The target is an SIS domain-containing protein from Catenibacterium: MKLIQKLIQDIKQANKVYLYAHGDVRSVCYNIQRELQIYDIQTIICDADFNKDYHFLDNDLLIVLSTNGHSFHYNKRVIKRIKESHVDQWLITCNESITLCQNQIIVPLLDEKYSEYIIKYMIDILLLELQN

The starting design is an 88-residue minibinder: MSEARRVLKESDEELAEFFKSGGKESVEEIVEKLLEKLRELGVTKKVGDVSLEEVREAAKKDPEEFRKSSLFKRFIKEALREILLNLN

Predicted complex (target, then binder):
Amino acid sequence: MKLIQKLIQDIKQANKVYLYAHGDVRSVCYNIQRELQIYDIQTIICDADFNKDYHFLDNDLLIVLSTNGHSFHYNKRVIKRIKESHVDQWLITCNESITLCQNQIIVPLLDEKYSEYIIKYMIDILLLELQN
Amino acid sequence: MSEARRVLKESDEELAEFFKSGGKESVEEIVEKLLEKLRELGVTKKVGDVSLEEVREAAKKDPEEFRKSSLFKRFIKEALREILLNLN
Repeated sequence: MKLIQKLIQDIKQANKVYLYAHGDVRSVCYNIQRELQIYDIQTIICDADFNKDYHFLDNDLLIVLSTNGHSFHYNKRVIKRIKESHVDQWLITCNESITLCQNQIIVPLLDEKYSEYIIKYMIDILLLELQN
Repeated sequence: MSEARRVLKESDEELAEFFKSGGKESVEEIVEKLLEKLRELGVTKKVGDVSLEEVREAAKKDPEEFRKSSLFKRFIKEALREILLNLN
């Protein structure tokens, strides 16, 4: 099964979808939340510090967006909290060297300057495929 | 018009403008990266409605004019879509 189809399946089957991002790509989380709510999928945008206690249930889903993972270098606490969350997790990133989540989608890194827009476009494609 | 269609349209405009403003990689390098990934997927003649031979020729002939063209924008969008949909 293709990774995008597996992620779509996980989103549709999830009890709640939690979205986490740091930095400029965080704006994409608001677009995802808006679109998923049209399909009655409960979607929560995590705080930027990932400091709240979210009380994840077994059938919840966490989607992490990061262009290059550079902000995680500063926030080892956030990495630890994500890894300890015991929730099904997806990472969408341009950096194939990151091993943060159980599942990941590595999008092409065409240029570091453009990585935010590439992720935005890939998310638009994901959301269009979710309608099918 | 649904919210999904509006969002996708906005991304298209931002993506094209973003590449026009320049970056670290040349147009030729971006094209080669995408063509290599498409070749790995077995896509060698066209992606969507975009001819890959036409892309190669345009990028070689006049990279600066190609960067501004609708062909470049369509190529980037169709290539990225094809790659994302076929990730294993």

The site centers on a helical stretch of the target, where Tyr114, Tyr117, Ile118, Tyr121, Met122 and Ile125 offer aromatic and aliphatic surface beside charged Lys120, Asp124 and Glu129. The binder covers it with its first and fifth helices, while its second helix meets a target loop bearing Pro108 and Leu110. All structures and binding outcomes here are computational estimates, not measurements.

The first design edits the binder with Ser11Ala, Leu34Tyr, Arg81Asn and Leu85Glu, and ranks far worse than the start. It cannot be reliably placed on the target, so only the old contacts offer clues. The edits remove the groups that hydrogen-bond to target Asp124 and pair with target Glu129, and Glu85 may repel that same glutamate.

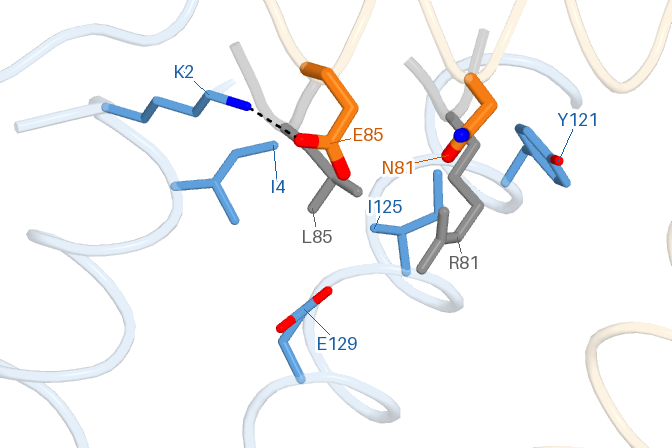
Leu85Glu and Arg81Asn, with old side chains gray and new ones orange, near target Ile4, Ile125 and Glu129 in blue. In every panel, a dashed line is a polar contact in that particular model; the text goes by what most predictions agree on, which may be fewer bonds.

Glu3Arg, Val7Tyr and Lys77Leu are together predicted to be helpful. Positions 3 and 7 previously only grazed the target. Now Arg3 rests against target Arg34 and Ile38, despite the like charges, and Tyr7 hydrogen-bonds to that arginine. Leu77 keeps the lysine's contacts with target Tyr121. The first helix's wider reach may explain the gain, and this becomes the best design so far.

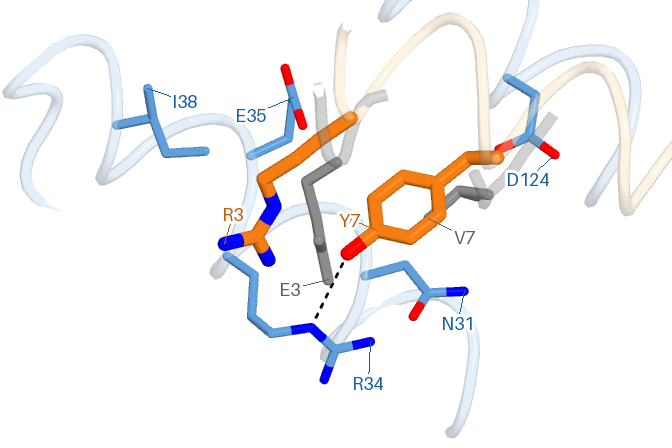
Glu3Arg and Val7Tyr beside target Arg34, Glu35 and Ile38.

Adding Phe19Ile and Lys37Asn is predicted to diminish binding sharply. Phe19 spans target Leu110 and Tyr114, whereas isoleucine reaches only the tyrosine, and the shorter Asn37 nearly lets go of target Pro108. Thinner coverage of the target loop is a plausible cause, and both edits are dropped.

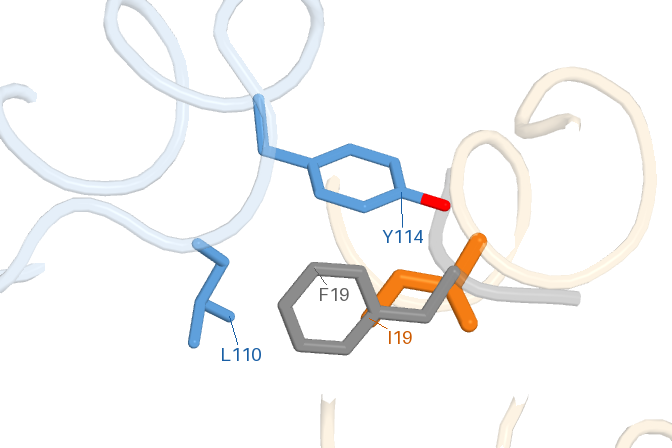
Phe19Ile with target Leu110 and Tyr114.

A design with Phe19Met and Glu25Gln ranks worse and is set aside. Gln25 removes a negative charge near target Asp111, which looks favorable, but Met19, like isoleucine, loses target Leu110. This suggests the broad ring is useful, although neither design tests it alone.

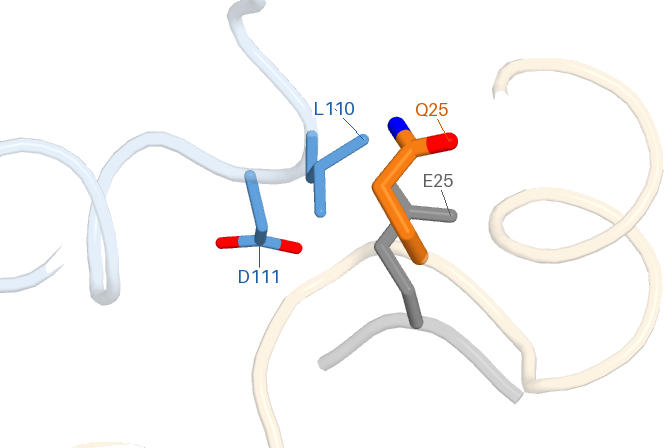
Glu25Gln next to target Leu110 and Asp111.

The combination of Ile30Leu, Leu34Asn, Arg81Lys and Leu85Tyr is predicted to be very harmful. Leu30 gains packing on target Leu110, and Tyr85 a hydrogen bond to target Glu129. However, polar Asn34 hardly reaches that leucine, Lys81 lacks arginine's hydrogen bond to target Tyr121, and packing on target Pro108 thins. The losses apparently outweigh the gains.

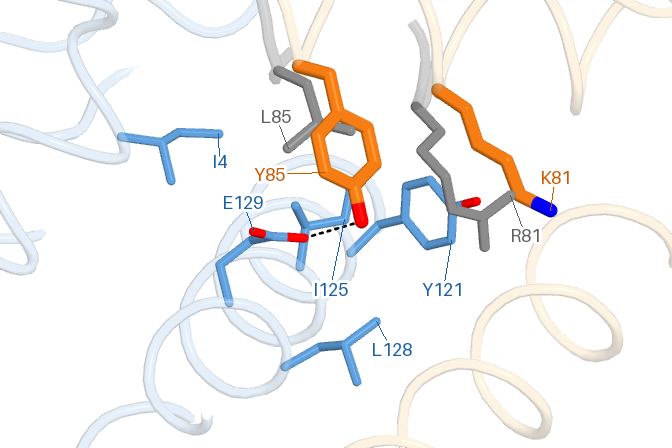
Leu85Tyr and Arg81Lys facing target Tyr121, Ile125 and Glu129.

With Lys37Arg and Leu87Phe, the design ranks worse. Phe87 keeps the backbone hydrogen bond to target Leu3 and spreads over target Ile105, Ile106 and Val107, but binder positions 37 and 84 both lose target Pro108. Added hydrophobic contact does not seem to compensate, and neither edit stays.

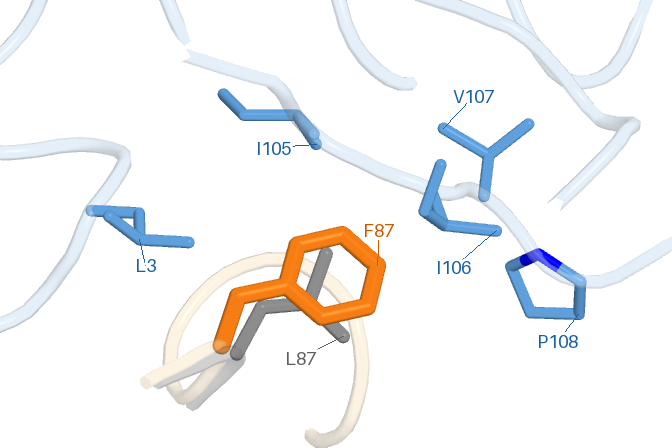
Leu87Phe among target Leu3, Ile105, Ile106 and Val107.

Arg3Glu, Ala4Pro, Tyr7Ile and Phe18Ile are predicted to boost binding. Position 3 no longer holds a positive charge near target Arg34, though position 7 gives up its hydrogen bond there. Pro4 meets target Leu128 from near the start of its helix, where proline is most easily tolerated. Ile18 still lies on target Tyr114 and Tyr117, and binder Asp12 and Ser21 gain hydrogen bonds. No single edit can take the credit, and all four carry forward.

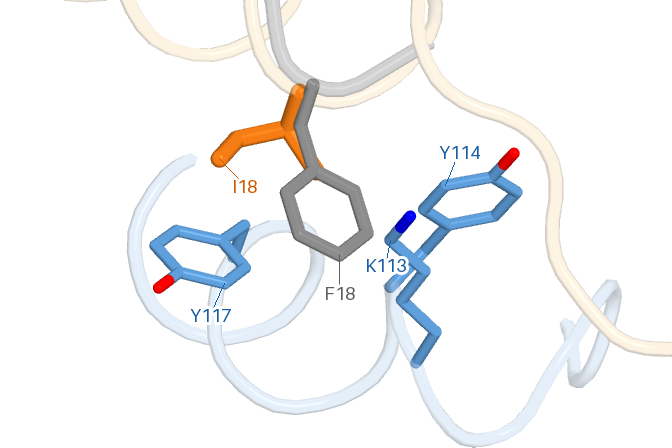
Phe18Ile against target Lys113, Tyr114 and Tyr117.

On this new background, Glu14Tyr, Phe19Val, Leu84Met and Asn86Tyr rank far worse, leaving no trustworthy model of the complex. Likely costs include Glu14's salt bridge to target Lys120 and Phe19's packing across target Leu110, Tyr114 and Ile118. Methionine may also fit less well than Leu84 against target Val107, Met122 and Ile125.

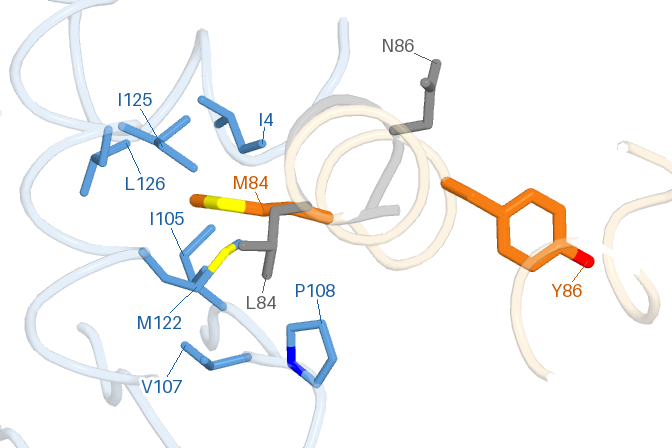
Leu84Met and Asn86Tyr near target Val107, Met122 and Ile125.

Leu8Phe, Leu15Gly and Asn86Asp are predicted to be strongly harmful, and the binder's position is again uncertain. Leu15 normally lies on target Tyr117 and Tyr121. Glycine removes that side chain and tends to destabilize helices, while a ring at position 8 might crowd target Ile125 and Leu128.

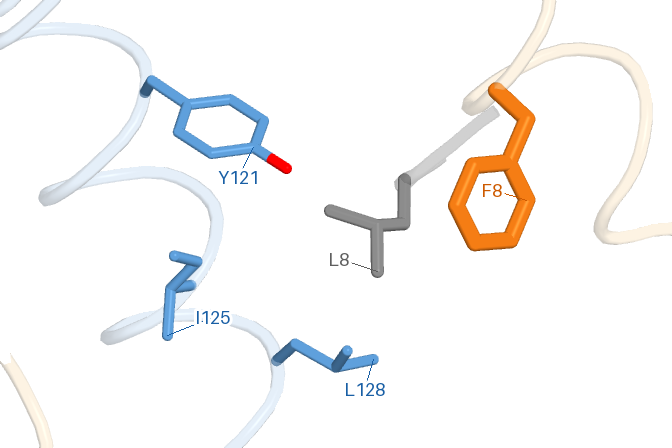
Leu8Phe, laid onto the earlier design's pose, with target Tyr121, Ile125 and Leu128.

Pairing Leu8Phe with Asp12Met also ranks far worse. Here the binder shifts: position 8 leaves target Ile125 and Leu128 for Pro108 and Met122, and position 12 trades its hydrogen bond to target Tyr121 for packing on Pro108 and Ile118. Binder Ser11 loses its bond to target Asp124. The more hydrophobic helix face may favor a different, poorer arrangement.

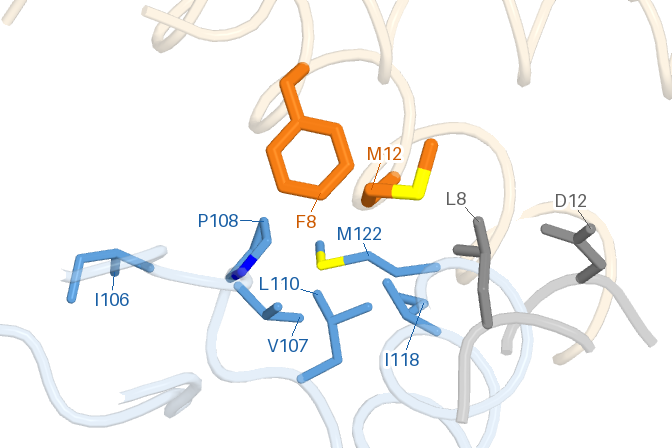
Leu8Phe and Asp12Met, with the old binder laid onto the new pose, near target Pro108, Ile118 and Met122.

Leu15Ala, Leu34Arg and Leu77Lys are predicted to diminish binding greatly, and no dependable placement emerges. Alanine suits a helix but probably cannot fill Leu15's place on target Tyr117 and Tyr121. Arg34 in the binder also puts a charge where leucine met target Leu110. The best design so far is unchanged.

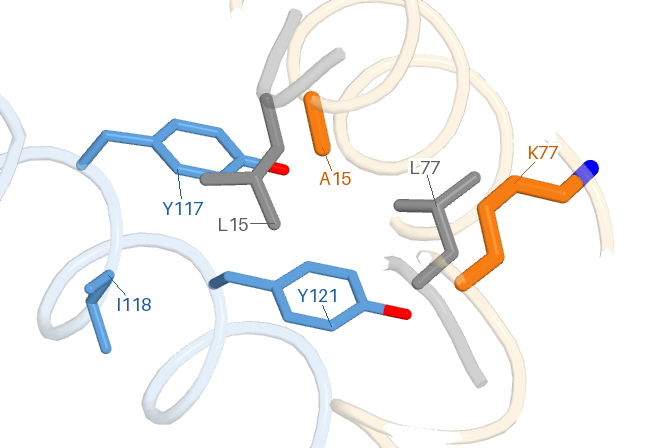
Leu15Ala and Leu77Lys beside target Tyr117, Ile118 and Tyr121.

The design carrying Ile7Tyr and Asp12Glu ranks better. Ile7 only brushed target Gln131, whereas the larger tyrosine lies against target Asn31, Glu35 and Asp124. Glu12 packs against target Tyr121 in place of aspartate's hydrogen bond, and binder Pro4 gains target Glu35, Leu127 and Gln131. Broader packing may outweigh the loss of Glu14's salt bridge to target Lys120. Both edits are kept.

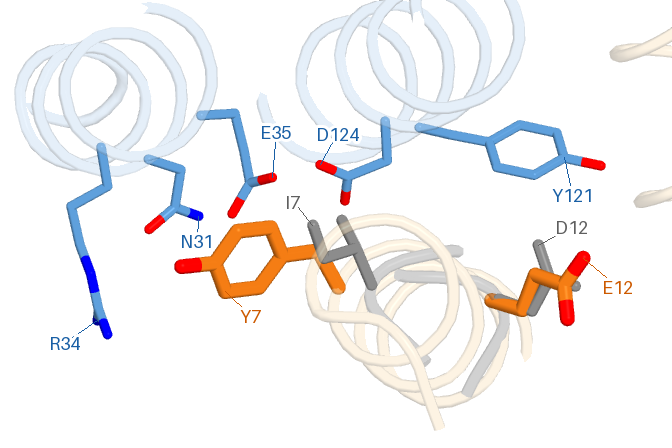
Ile7Tyr and Asp12Glu, with the old binder laid onto the new pose, near target Asn31, Glu35, Tyr121 and Asp124.

Next, Glu3Asp, Leu15Phe and Arg81Tyr are predicted to be harmful. Phe15 touches the same target residues as leucine, so its contacts explain little. Tyr81 keeps target Tyr121 and Ile125 but cannot form the salt bridge to target Glu129, and binder Pro4 loses its recent gains. Either loss could contribute.

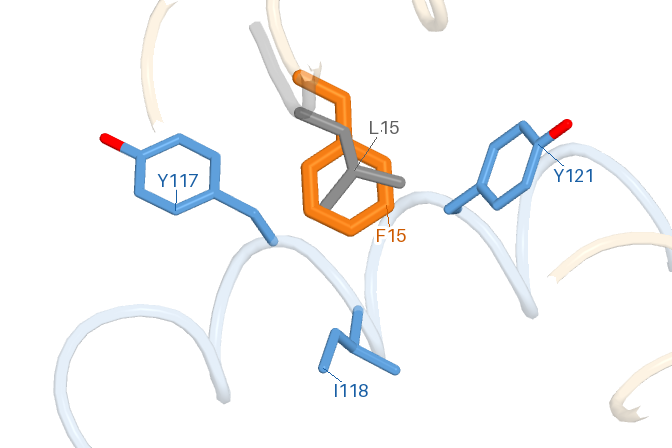
Leu15Phe against target Tyr117, Ile118 and Tyr121.

Glu3Leu, Leu15Phe, Arg81Glu and Leu84Glu give a design that ranks far worse, with no reliable bound arrangement. Glu81 would turn attraction to target Glu129 into repulsion. Glu84 would bring a charge onto nonpolar target Val107, Ile118 and Met122, where shedding its water should be costly.

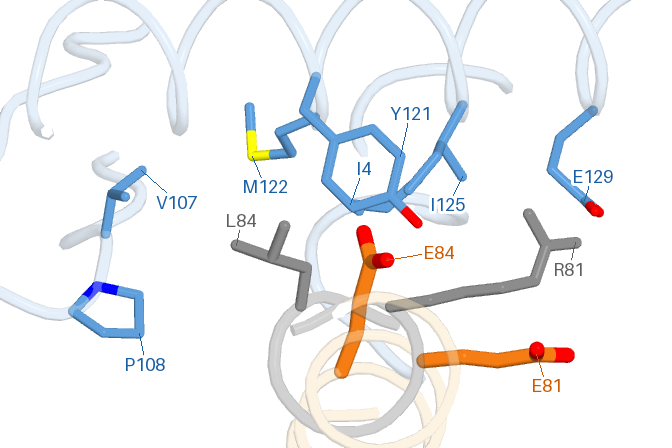
Leu84Glu and Arg81Glu, laid onto the earlier design's pose, with target Val107, Met122 and Glu129.

Tyr7Phe, Ile18Ala and Leu87Lys are predicted to diminish binding. Phe7 leaves target Asn31 and Asp124 for Arg34 and Ile38. The small Ala18 keeps target Tyr117 but loses Lys113 and Tyr114, and Lys87 lacks the backbone hydrogen bond to target Leu3. Any of these changes may matter, and none is kept.

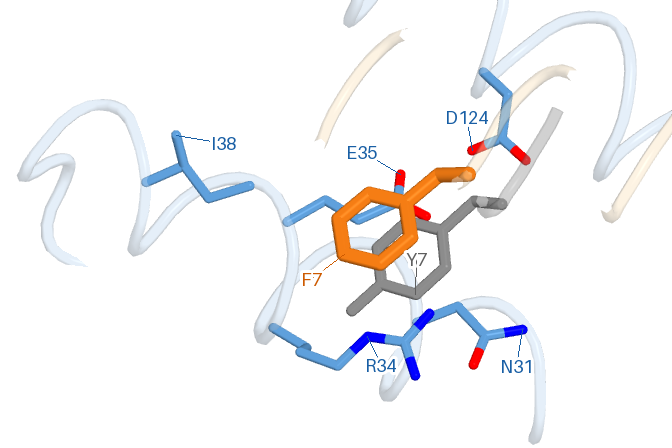
Tyr7Phe among target Asn31, Arg34, Glu35, Ile38 and Asp124.

Pro4Ala, Tyr7Ile and Leu77Lys are predicted to be harmless, ranking about level with the best design so far, which stays in place. Ala4 retains only target Leu128, Ile7 only target Glu35, and Lys77 only the backbone hydrogen bond to target Tyr121. Binder Glu14 regains its salt bridge to target Lys120, which may compensate. Evidently Pro4, Tyr7 and Leu77 are replaceable here, even though each arrived in an improved design.

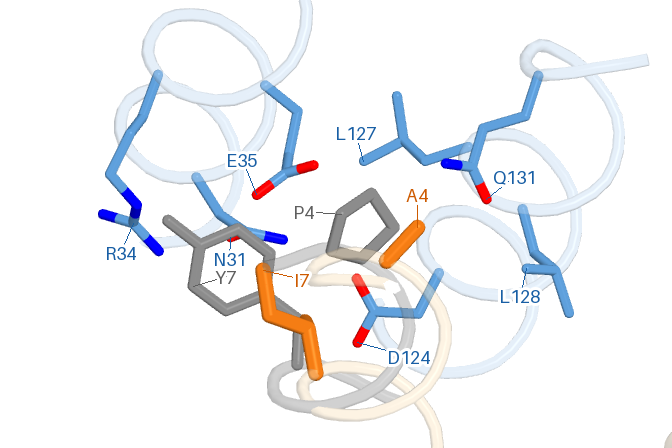
Pro4Ala and Tyr7Ile near target Glu35, Asp124, Leu127 and Leu128.

With Glu3Asp, Leu8Gln, Ser11Ala and Glu14Gln, the design ranks worse. Polar Gln8 loses leucine's packing on target Tyr121 and Ile125, and Ala11 has no hydroxyl to offer target Asp124. These seem the likelier causes, along with lost packing by binder Pro4, since Gln14 still meets target Tyr117 and position 3 is peripheral.

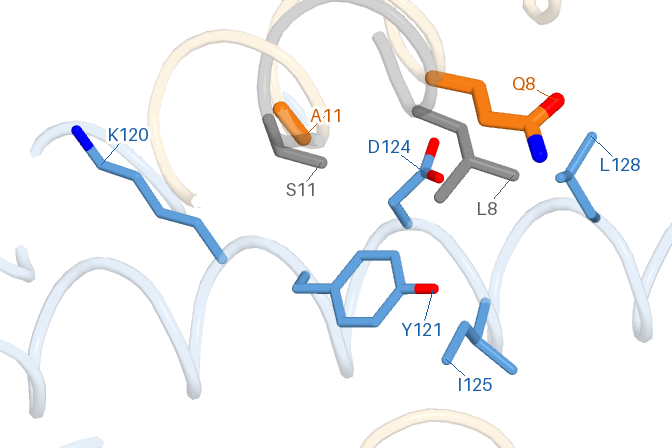
Leu8Gln and Ser11Ala facing target Tyr121, Asp124, Ile125 and Leu128.

The best design overall is the one produced by Ile7Tyr and Asp12Glu: MSEPRRYLKESEEELAEIFKSGGKESVEEIVEKLLEKLRELGVTKKVGDVSLEEVREAAKKDPEEFRKSSLFKRFILEALREILLNLN

It differs from the start by Ala4Pro, Val7Tyr, Asp12Glu, Phe18Ile and Lys77Leu, ranks far better, and has a confidently predicted interface.

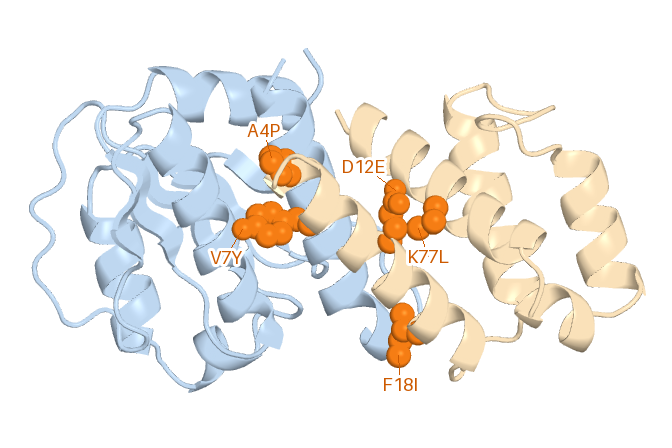
The final complex, with the target pale blue, the binder pale orange and side chains that differ from the start as orange spheres.

Because edits always came in groups, advice for any single position is an inference. The predictions favor a hydrophobic binder face: Leu8 and Leu15 around target Tyr121, Ile18 on target Tyr114 and Tyr117, a Phe19 ring spanning target Leu110 and Tyr114, and Leu80, Leu84 and Leu85 over target Ile118, Met122 and Ile125. Around it they favor a Ser11 hydroxyl for target Asp124, a positive Arg81 for target Glu129, Lys37's long chain against target Pro108, and backbone pairing between Leu87 and target Leu3. Glutamate suits binder position 12, while positions 4, 7 and 77 allow some variety.

The predictions disfavor shrinking binder positions 15 or 19, placing polar or charged side chains at 8, 34, 84 or 85, bringing acids near target Glu129, and adding hydrophobic bulk at 8 and 12 that may draw the first helix out of place.